A tryptophan on a helix of the target sits where the first two helices of a 63-residue minibinder meet. The target is the flagellar secretion chaperone FliS from Actinomycetes.

Target sequence: MTYPPPGAARARYLADSISTASPARLLVMLYDRLVQDIAQGEQAIREGNRLLAGERLMHAQDIISELLATLDLTAWDGAENVAALYRWMLSELVQANIKQDAGKAASTLELANELRDAWREAAMAVGSA

Starting binder: MTKEERKKAVEELRKELDEIIESNSDLSPEELAQLIFDLQLGVHSSPEFAASLGRKFFGFERR

Predicted starting complex, target first:
């Protein structure tokens, strides 16, 4: 009898958690990770750690690309405005990494927080309705 | 995109979410959550989508 590798056990736990998550939880998980990545990228820039900054900011770009790809442009009037925000964030994160510009990362982080808060407030309102 | 434009877009998002919630008060909280968050996700939560998130964004590895 062999024990599963630690990574395999953790992977099964995470997959079970994600596969049973409500749409609200999935979206908040994505946004929480996005905010974390941008914040860590900004801090890495301020500390002069270009390699870590690149790793975190590129992971943030991957999350935003997924959000943009999954956005339903036909379901509601505001979808194009949200898509424009995602495109702006992608451009700013690329530039923040190229220029090692902590200010661009910080401005992008501010927007990511505002978007996350909007969805979290909707989740709270749903719970009280 | 200017800061003013970004703030307006977020404000409009908040308003539209509030309007959808108010207009659908006859739905259960679970149904309303599904309606609201599918606006962003586009595809309902499925095992295939959840597995792809695990692989892509949360450190999930298959070896």
């Amino acid at each position: 009898m062999t024990y599963p590798p630690p990574g395999a056990a953790r992977a099964r736990y995470l997959a079970d958690s994600i596969s049973t998550a409500s749409p609200a939880r999935l979206l908040v998980m994505l946004y929480d990770r996005l905010v974390q990545d941008i914040a860590q990228g900004e801090q890495a820039i301020r500390e002069g750690n270009r390699l870590l900054a690149g790793e975190r900011l590129m992971h943030a770009q991957d999350i935003i690309s997924e959000l943009l790809a999954t956005l339903d442009l036909t379901a509601w009037d505001g979808a194009e405005n949200v898509a424009a925000l995602y495109r702006w964030m992608l451009s700013e994160l690329v530039q923040a990494n190229i220029k090692q510009d902590a200010g661009k990362a910080a401005s992008t982080l501010e927007l990511a927080n505002e978007l996350r808060d909007a969805w979290r407030e909707a989740a709270m309102a749903v719970g009280s309705a | 995109m200017t800061k003013e434009e970004r703030k307006k877009a977020v404000e409009e998002l908040r308003k539209e979410l509030d309007e959808i919630i108010e207009s659908n008060s006859d739905l259960s909280p679970e149904e309303l959550a599904q309606l609201i968050f599918d606006l962003q996700l586009g595809v309902h939560s499925s095992p295939e989508f959840a597995a792809s998130l695990g692989r892509k964004f949360f450190g999930f590895e298959r070896r």

The structures and every effect on binding below are computed, so they are plausible estimates rather than measurements. Each design makes substitutions in the parent sequence, the best binder so far, and these carry forward only if the design becomes the new parent.

The first design changes arginine 14 to isoleucine, leucine 17 to isoleucine and phenylalanine 37 to tyrosine. The arginine pairs with target Glu121, while the other two touch target Trp119 and Ala122. Predicted affinity decreases sharply. The salt bridge disappears and binder Tyr37 shifts toward target Val28. Both the lost charge pair and a hydroxyl in nonpolar surroundings could be costly.

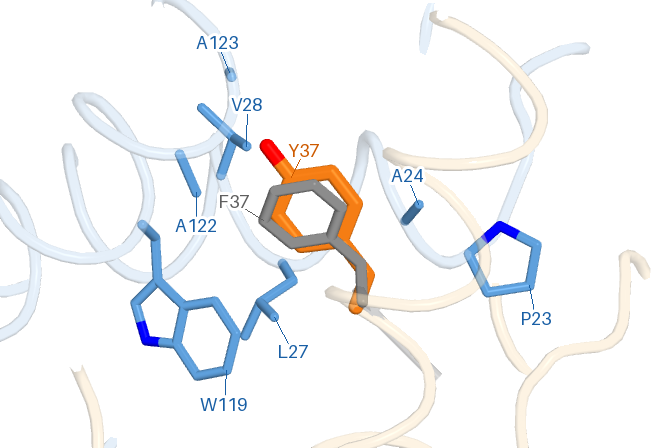
Phenylalanine 37 to tyrosine near target Val28 and Trp119, with the old side chain gray, the new one orange and target residues blue. These views use one predicted model apiece and draw its polar contacts as dashes; some don't hold up in repeat predictions, and the text doesn't count them.

Next come glutamine 34 to arginine, phenylalanine 37 to alanine, lysine 56 to arginine and arginine 63 to proline. The glutamine touches target Pro23, the phenylalanine reaches from Pro23 to Trp119, and the lysine pairs with target Glu66. The modelled interaction gets stronger, making this the parent sequence. Binder Ala37 touches only target Pro23 and Ala24, the salt bridge survives, and binder Ile36 gains target Ala122 and Ala123. Removing the ring may let the second helix settle closer.

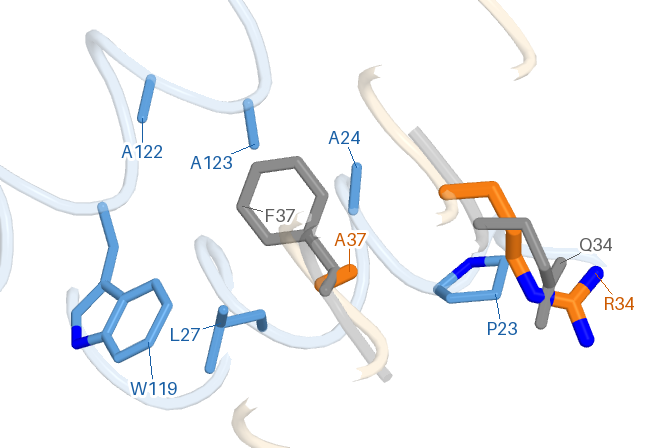
Phenylalanine 37 to alanine and glutamine 34 to arginine, with target Pro23, Ala24 and Trp119.

The third design changes alanine 9 to arginine, leucine 13 to lysine and alanine 33 to glycine. The alanines touch target Leu85 and Ala123, respectively, and the leucine lies among target Trp76, Val82 and Trp119. It is far inferior by the score. No reliable bound arrangement emerges, so there are no contacts to read, but burying a lysine between tryptophans is a plausible cause.

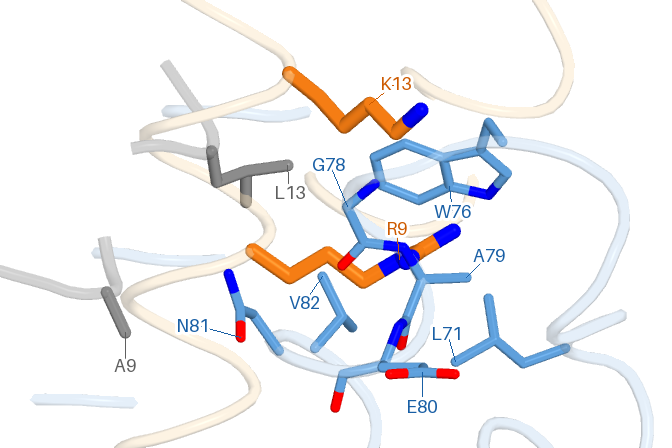
Leucine 13 to lysine and alanine 9 to arginine, overlaid on the parent's pose near target Trp76 and Val82.

Another design combines leucine 32 to phenylalanine, aspartate 38 to methionine, phenylalanine 57 to glutamate and arginine 62 to phenylalanine. The leucine touches target Val126, and the original ring rests against target Leu30, His59, Asp62, Ile63 and Glu66. A much weaker binder is expected. Binder Glu57 hydrogen-bonds to His59 but gives up most of that packing, and the nearby target acids probably repel it.

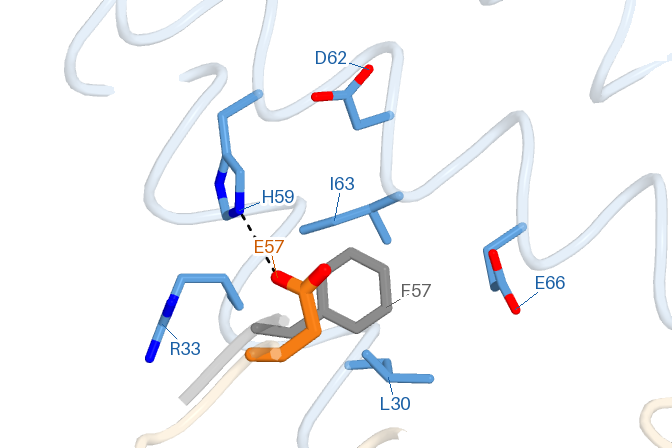
Phenylalanine 57 to glutamate, with target His59, Asp62 and Glu66.

The fifth design changes arginine 14 to tyrosine, isoleucine 21 to lysine, leucine 39 to valine and phenylalanine 57 to tyrosine. Their target partners include Glu121, Val126, Trp76 and His59, respectively. Predicted affinity decreases. The Glu121 salt bridge, the Val126 and His59 contacts and a backbone hydrogen bond to Trp76 all vanish, so the cost may be shared.

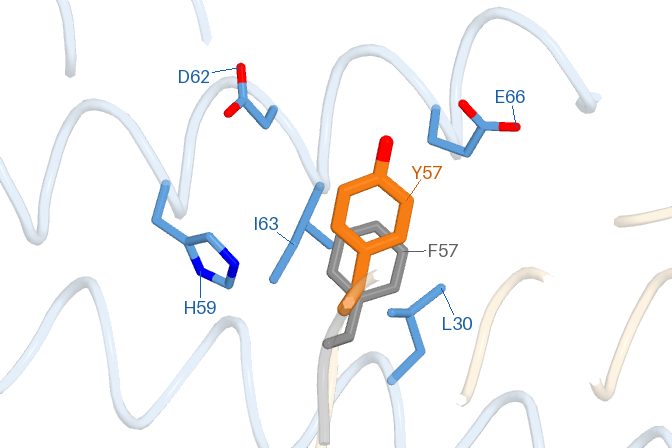
Phenylalanine 57 to tyrosine, with target Leu30, His59 and Ile63.

Methionine 1 to isoleucine comes with isoleucine 36 to tryptophan, leucine 41 to tyrosine and arginine 62 to leucine. In the parent, binder Ile36 touches target Trp119, Ala122 and Ala123, and binder Leu41 touches target Pro23 and Leu27. The modelled interaction gets much weaker. The new tryptophan trades target Ala122 for Ala24, and the tyrosine adds target Thr70. The bulky indole may disturb the second helix's fit.

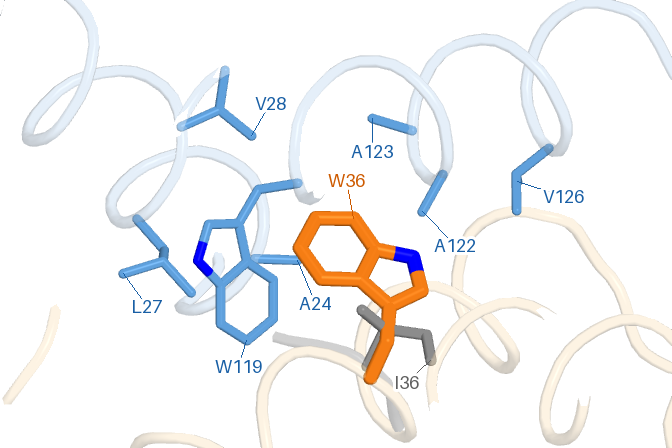
Isoleucine 36 to tryptophan, with target Ala24, Trp119 and Ala123.

The seventh design changes lysine 7 to alanine and leucine 17 to asparagine. The lysine pairs with target Glu114, and the leucine lies against target Trp119 and Ala122. Predicted affinity falls steeply. The salt bridge is gone and binder Asn17 keeps only Ala122. A polar amide is probably a poor cover for this hydrophobic surface.

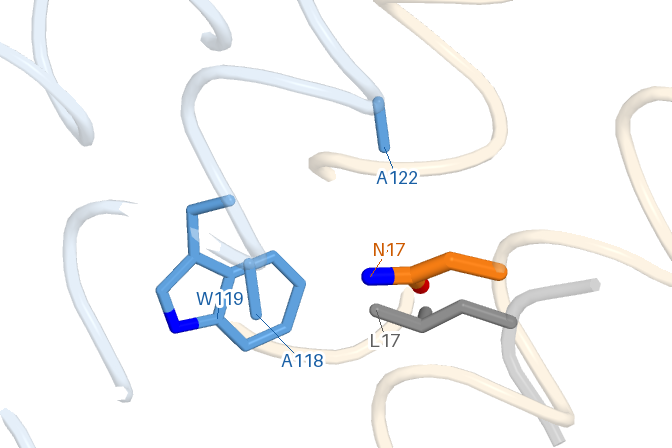
Leucine 17 to asparagine, with target Ala118, Trp119 and Ala122.

Alanine 33 to leucine is paired with glycine 54 to valine. The alanine touches target Ala123, while the glycine only grazes target Ile18. This design is superior by the score and becomes the parent sequence. Binder Leu33 adds target Ser22, Ala24 and Val126, and binder Val54 meets target Ile18, Leu26 and Met29. Both seem to fill unused space, though their contributions cannot be separated.

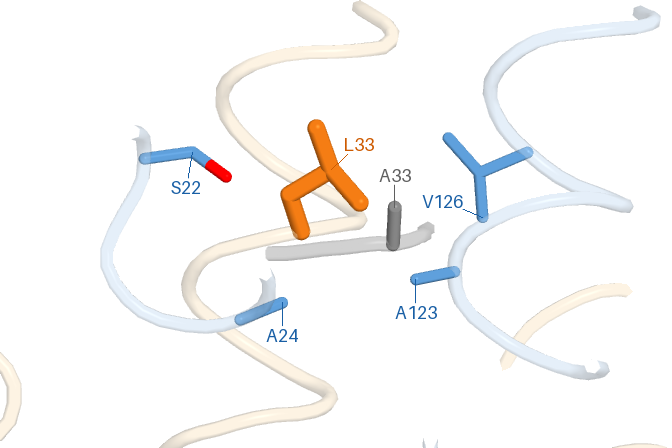
Alanine 33 to leucine, with target Ser22, Ala24, Ala123 and Val126.

The ninth design changes isoleucine 21 to phenylalanine and alanine 37 to tyrosine. The isoleucine touches target Ala122 and Val126, and the alanine touches target Pro23 and Ala24. It is expected to be a far weaker binder. Binder Phe21 shifts to target Ala125 and Val126, while binder Tyr37, despite its size, keeps only Pro23. Position 37 again appears ill suited to a ring.

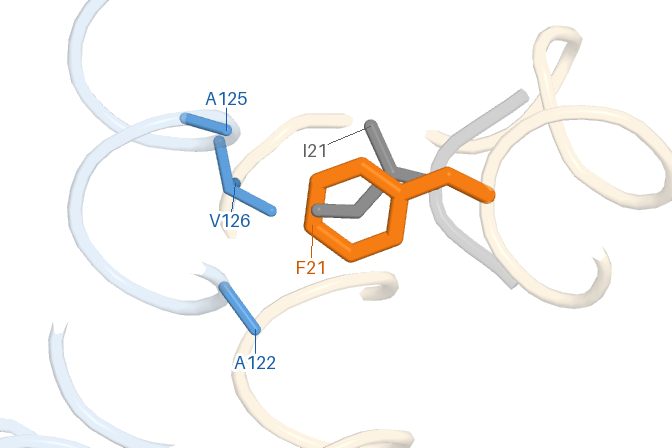
Isoleucine 21 to phenylalanine, with target Ala122, Ala125 and Val126.

Next are methionine 1 to isoleucine, glutamate 12 to alanine, leucine 33 to isoleucine and arginine 34 to phenylalanine. The first three have contacts that include target Leu85, Asn81 and Ser22, respectively, and the arginine skims target Pro23. The modelled interaction gets weaker. None of these particular contacts persists. Alanine cannot make the glutamate's hydrogen bond, and the beta-branched isoleucine at 33 may lack leucine's reach.

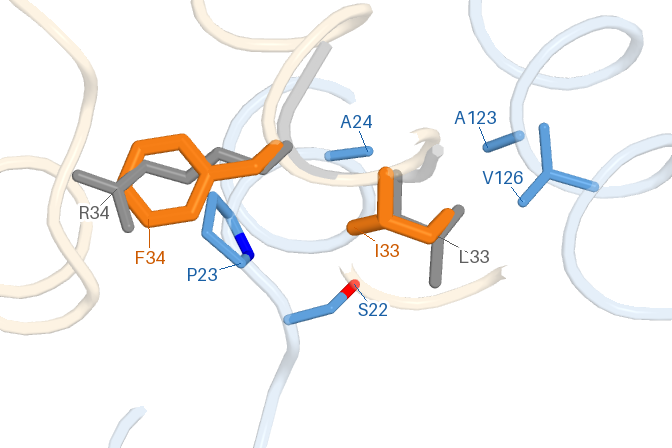
Leucine 33 to isoleucine and arginine 34 to phenylalanine, with target Ser22, Pro23 and Val126.

The eleventh design changes proline 29 to aspartate, leucine 41 to phenylalanine and alanine 50 to isoleucine. The proline brushes target Val126, the leucine brushes target Thr70, and the alanine touches target Leu26. Predicted affinity increases, giving a new parent sequence. Binder Asp29 rests on Val126, binder Phe41 lies against target Leu27 and Thr70, and binder Ile50 stays on Leu26. The larger hydrophobic side chains probably cover this patch more fully.

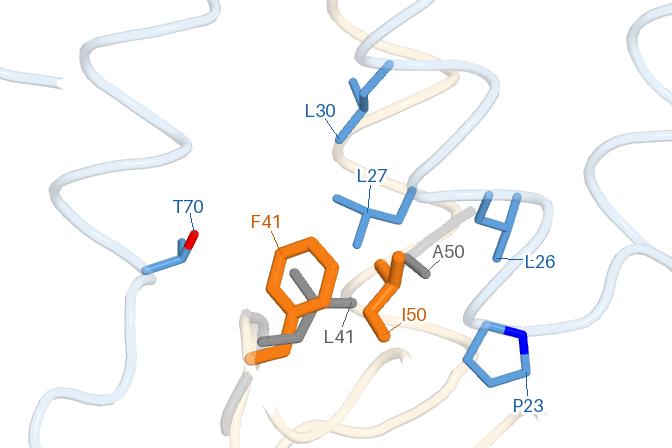
Leucine 41 to phenylalanine and alanine 50 to isoleucine, with target Leu26, Leu27 and Thr70.

Leucine 13 to tryptophan comes with alanine 37 to methionine. The leucine touches target Trp76 and Trp119, and the alanine touches target Pro23. By the score, the result is much inferior. Binder Trp13 adds target Val82 and Leu115, and binder Met37 adds target Ala24 and Leu27, yet binder Leu39 loses Trp119. The extra bulk may prop the surfaces apart, so new contacts need not mean a better fit.

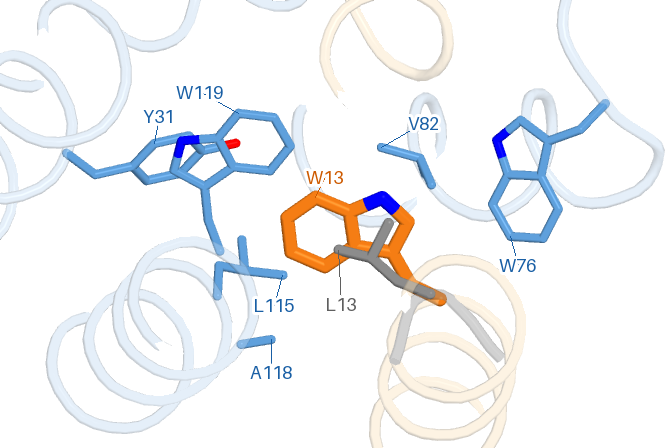
Leucine 13 to tryptophan, with target Trp76, Leu115 and Trp119.

The thirteenth design changes glutamate 16 to asparagine, leucine 53 to phenylalanine, valine 54 to alanine and phenylalanine 57 to tyrosine. Their target partners include Trp76, Glu66, Met29 and His59, respectively. The modelled interaction gets far weaker. Binder Phe53 gains target Leu30 and Thr70, but binder Ala54 retains only target Ile18, and binder Tyr57 loses the backbone hydrogen bonds to target Arg33 and His59. The third helix probably sits less snugly.

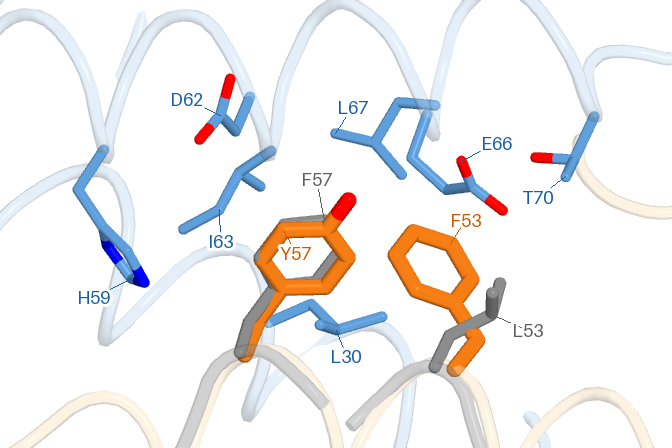
Phenylalanine 57 to tyrosine and leucine 53 to phenylalanine, with target Leu30, Glu66 and Thr70.

Glutamate 16 to leucine is paired with glutamine 40 to serine. The glutamate touches target Trp76, while the glutamine hydrogen-bonds to target Thr70, Tyr86 and the backbone of Leu67. Predicted affinity decreases. Binder Leu16 still touches Trp76, but binder Ser40 makes hydrogen bonds only through its backbone. Serine is probably too short to sustain the glutamine's network.

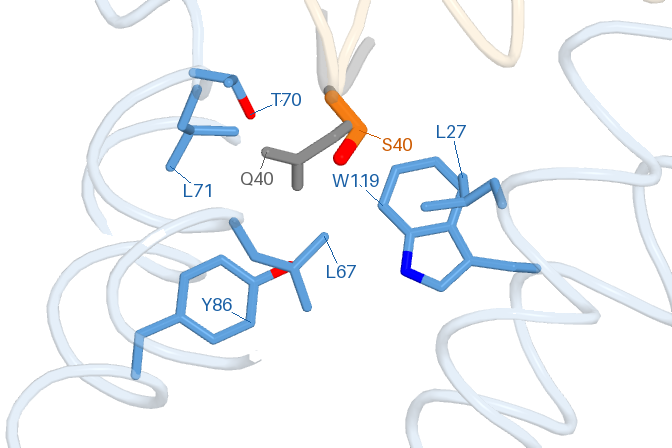
Glutamine 40 to serine, with target Leu67, Thr70 and Tyr86.

The fifteenth design changes valine 10 to leucine, isoleucine 21 to phenylalanine, leucine 39 to glutamine and phenylalanine 60 to methionine. Their target partners include Leu115, Val126, Trp76 and Leu14, respectively. Predicted affinity is essentially unchanged, and the parent stays. Each of those contacts survives, suggesting tolerant positions. Since binder Phe21 is accommodated here, its earlier companion Tyr37 is the likelier culprit in the ninth design.

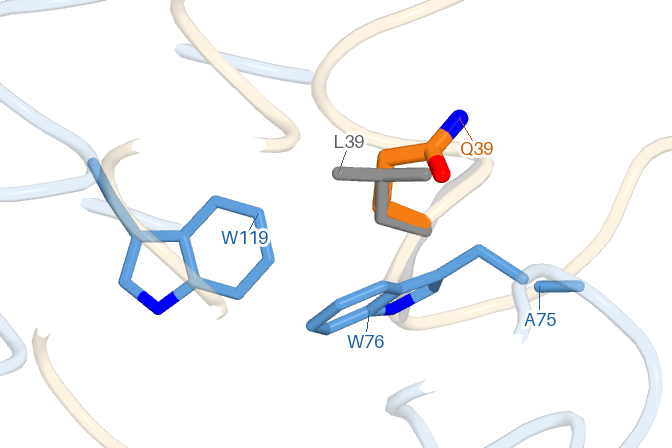
Leucine 39 to glutamine, with target Ala75, Trp76 and Trp119.

Next come glutamate 12 to glutamine and arginine 55 to tyrosine. The glutamate hydrogen-bonds to target Asn81, and the arginine to target Ser19. The modelled interaction holds about level, so neither is kept. Binder Gln12 preserves its bond, while binder Tyr55 bonds instead to the backbone of target Ala15, apparently an even exchange.

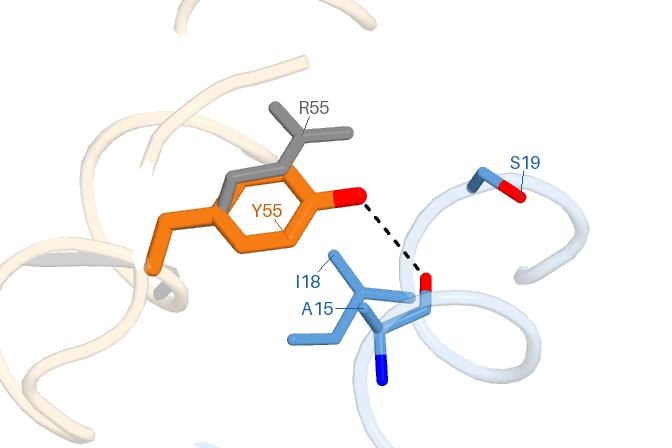
Arginine 55 to tyrosine, with target Ala15, Ile18 and Ser19.

The seventeenth design changes methionine 1 to leucine, leucine 32 to tryptophan, isoleucine 50 to methionine and arginine 56 to aspartate. The first three touch target Trp88, Val126 and Leu26, respectively, and the arginine pairs with target Glu66. A much weaker binder is expected. Those nonpolar contacts remain, but binder Asp56 has no stable partner. Reversing the charge beside Glu66 likely contributes.

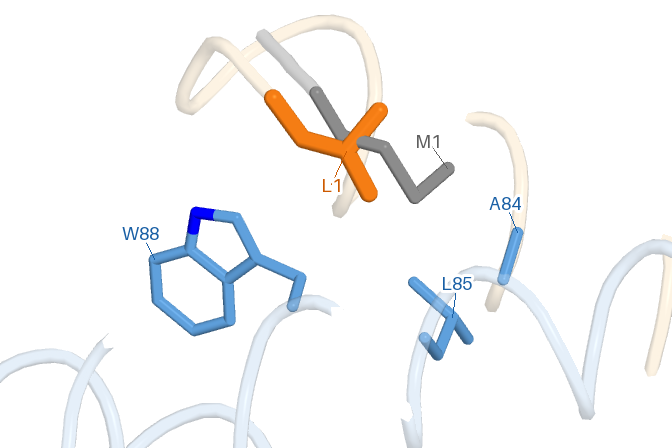
Methionine 1 to leucine, with target Ala84, Leu85 and Trp88.

Another design combines methionine 1 to lysine, glycine 42 to alanine, arginine 56 to proline and phenylalanine 57 to tryptophan. The methionine covers target Ala84, Leu85 and Trp88, the arginine pairs with target Glu66, and the phenylalanine lies against target Leu30 and Ile63. Predicted affinity decreases greatly. Binder Lys1 keeps only Trp88, the salt bridge breaks, and binder Trp57 moves onto the target's Arg33 and Arg56. Proline may distort the helix, and tryptophan may be too large for the pocket.

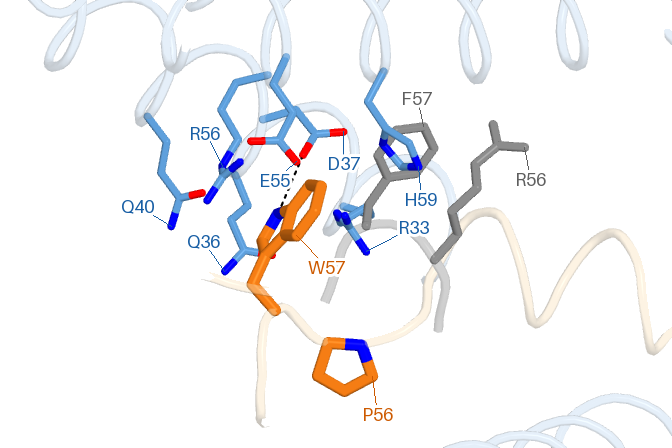
Phenylalanine 57 to tryptophan and arginine 56 to proline, with the parent overlaid on the new pose near target Arg33, Arg56 and His59.

The best design overall is the eleventh, which inherits the substitutions of the second and eighth. Its interface is predicted with confidence, and it is expected to be a far stronger binder than the starting sequence.

Final binder: MTKEERKKAVEELRKELDEIIESNSDLSDEELLRLIADLQFGVHSSPEFIASLVRRFFGFERP

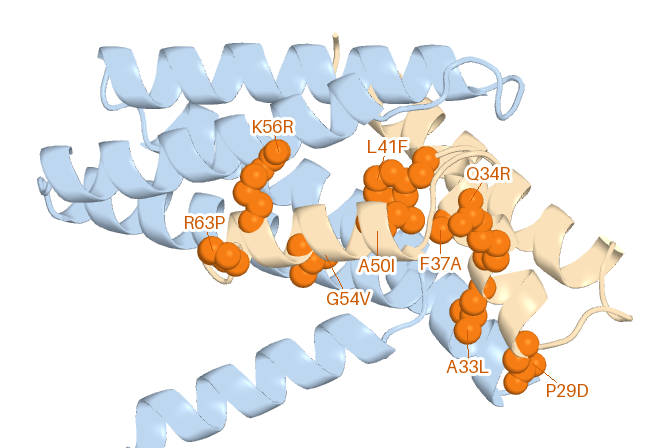
The final complex, with the target pale blue, the binder pale orange and side chains that differ from the start as orange spheres.

Because substitutions always come in groups, the preferences at single positions are inferences. On the binder's first helix, the predictions favor leucines at 13 and 17 against target Trp119 and its neighbours, with arginine at 14 facing target Glu121. On the second helix, they favor leucine at 33, isoleucine at 36, a small alanine at 37 beside target Pro23, and phenylalanine at 41 against target Leu27. Glutamine at 40 supplies hydrogen bonds to target Thr70 and Tyr86.

On the third helix, the predictions favor aliphatic side chains at 50 and 54 over target Leu26, a positive charge at 56 for target Glu66, and phenylalanine at 57 against target Leu30 and Ile63. Binder positions 10, 12, 21, 39, 55 and 60 appear to allow some variation. The predictions disfavor polar residues at 13 and 17, extra bulk at 13, 36 and 37, a short side chain at 40, acids at 56 and 57, and even tyrosine or tryptophan in place of binder Phe57.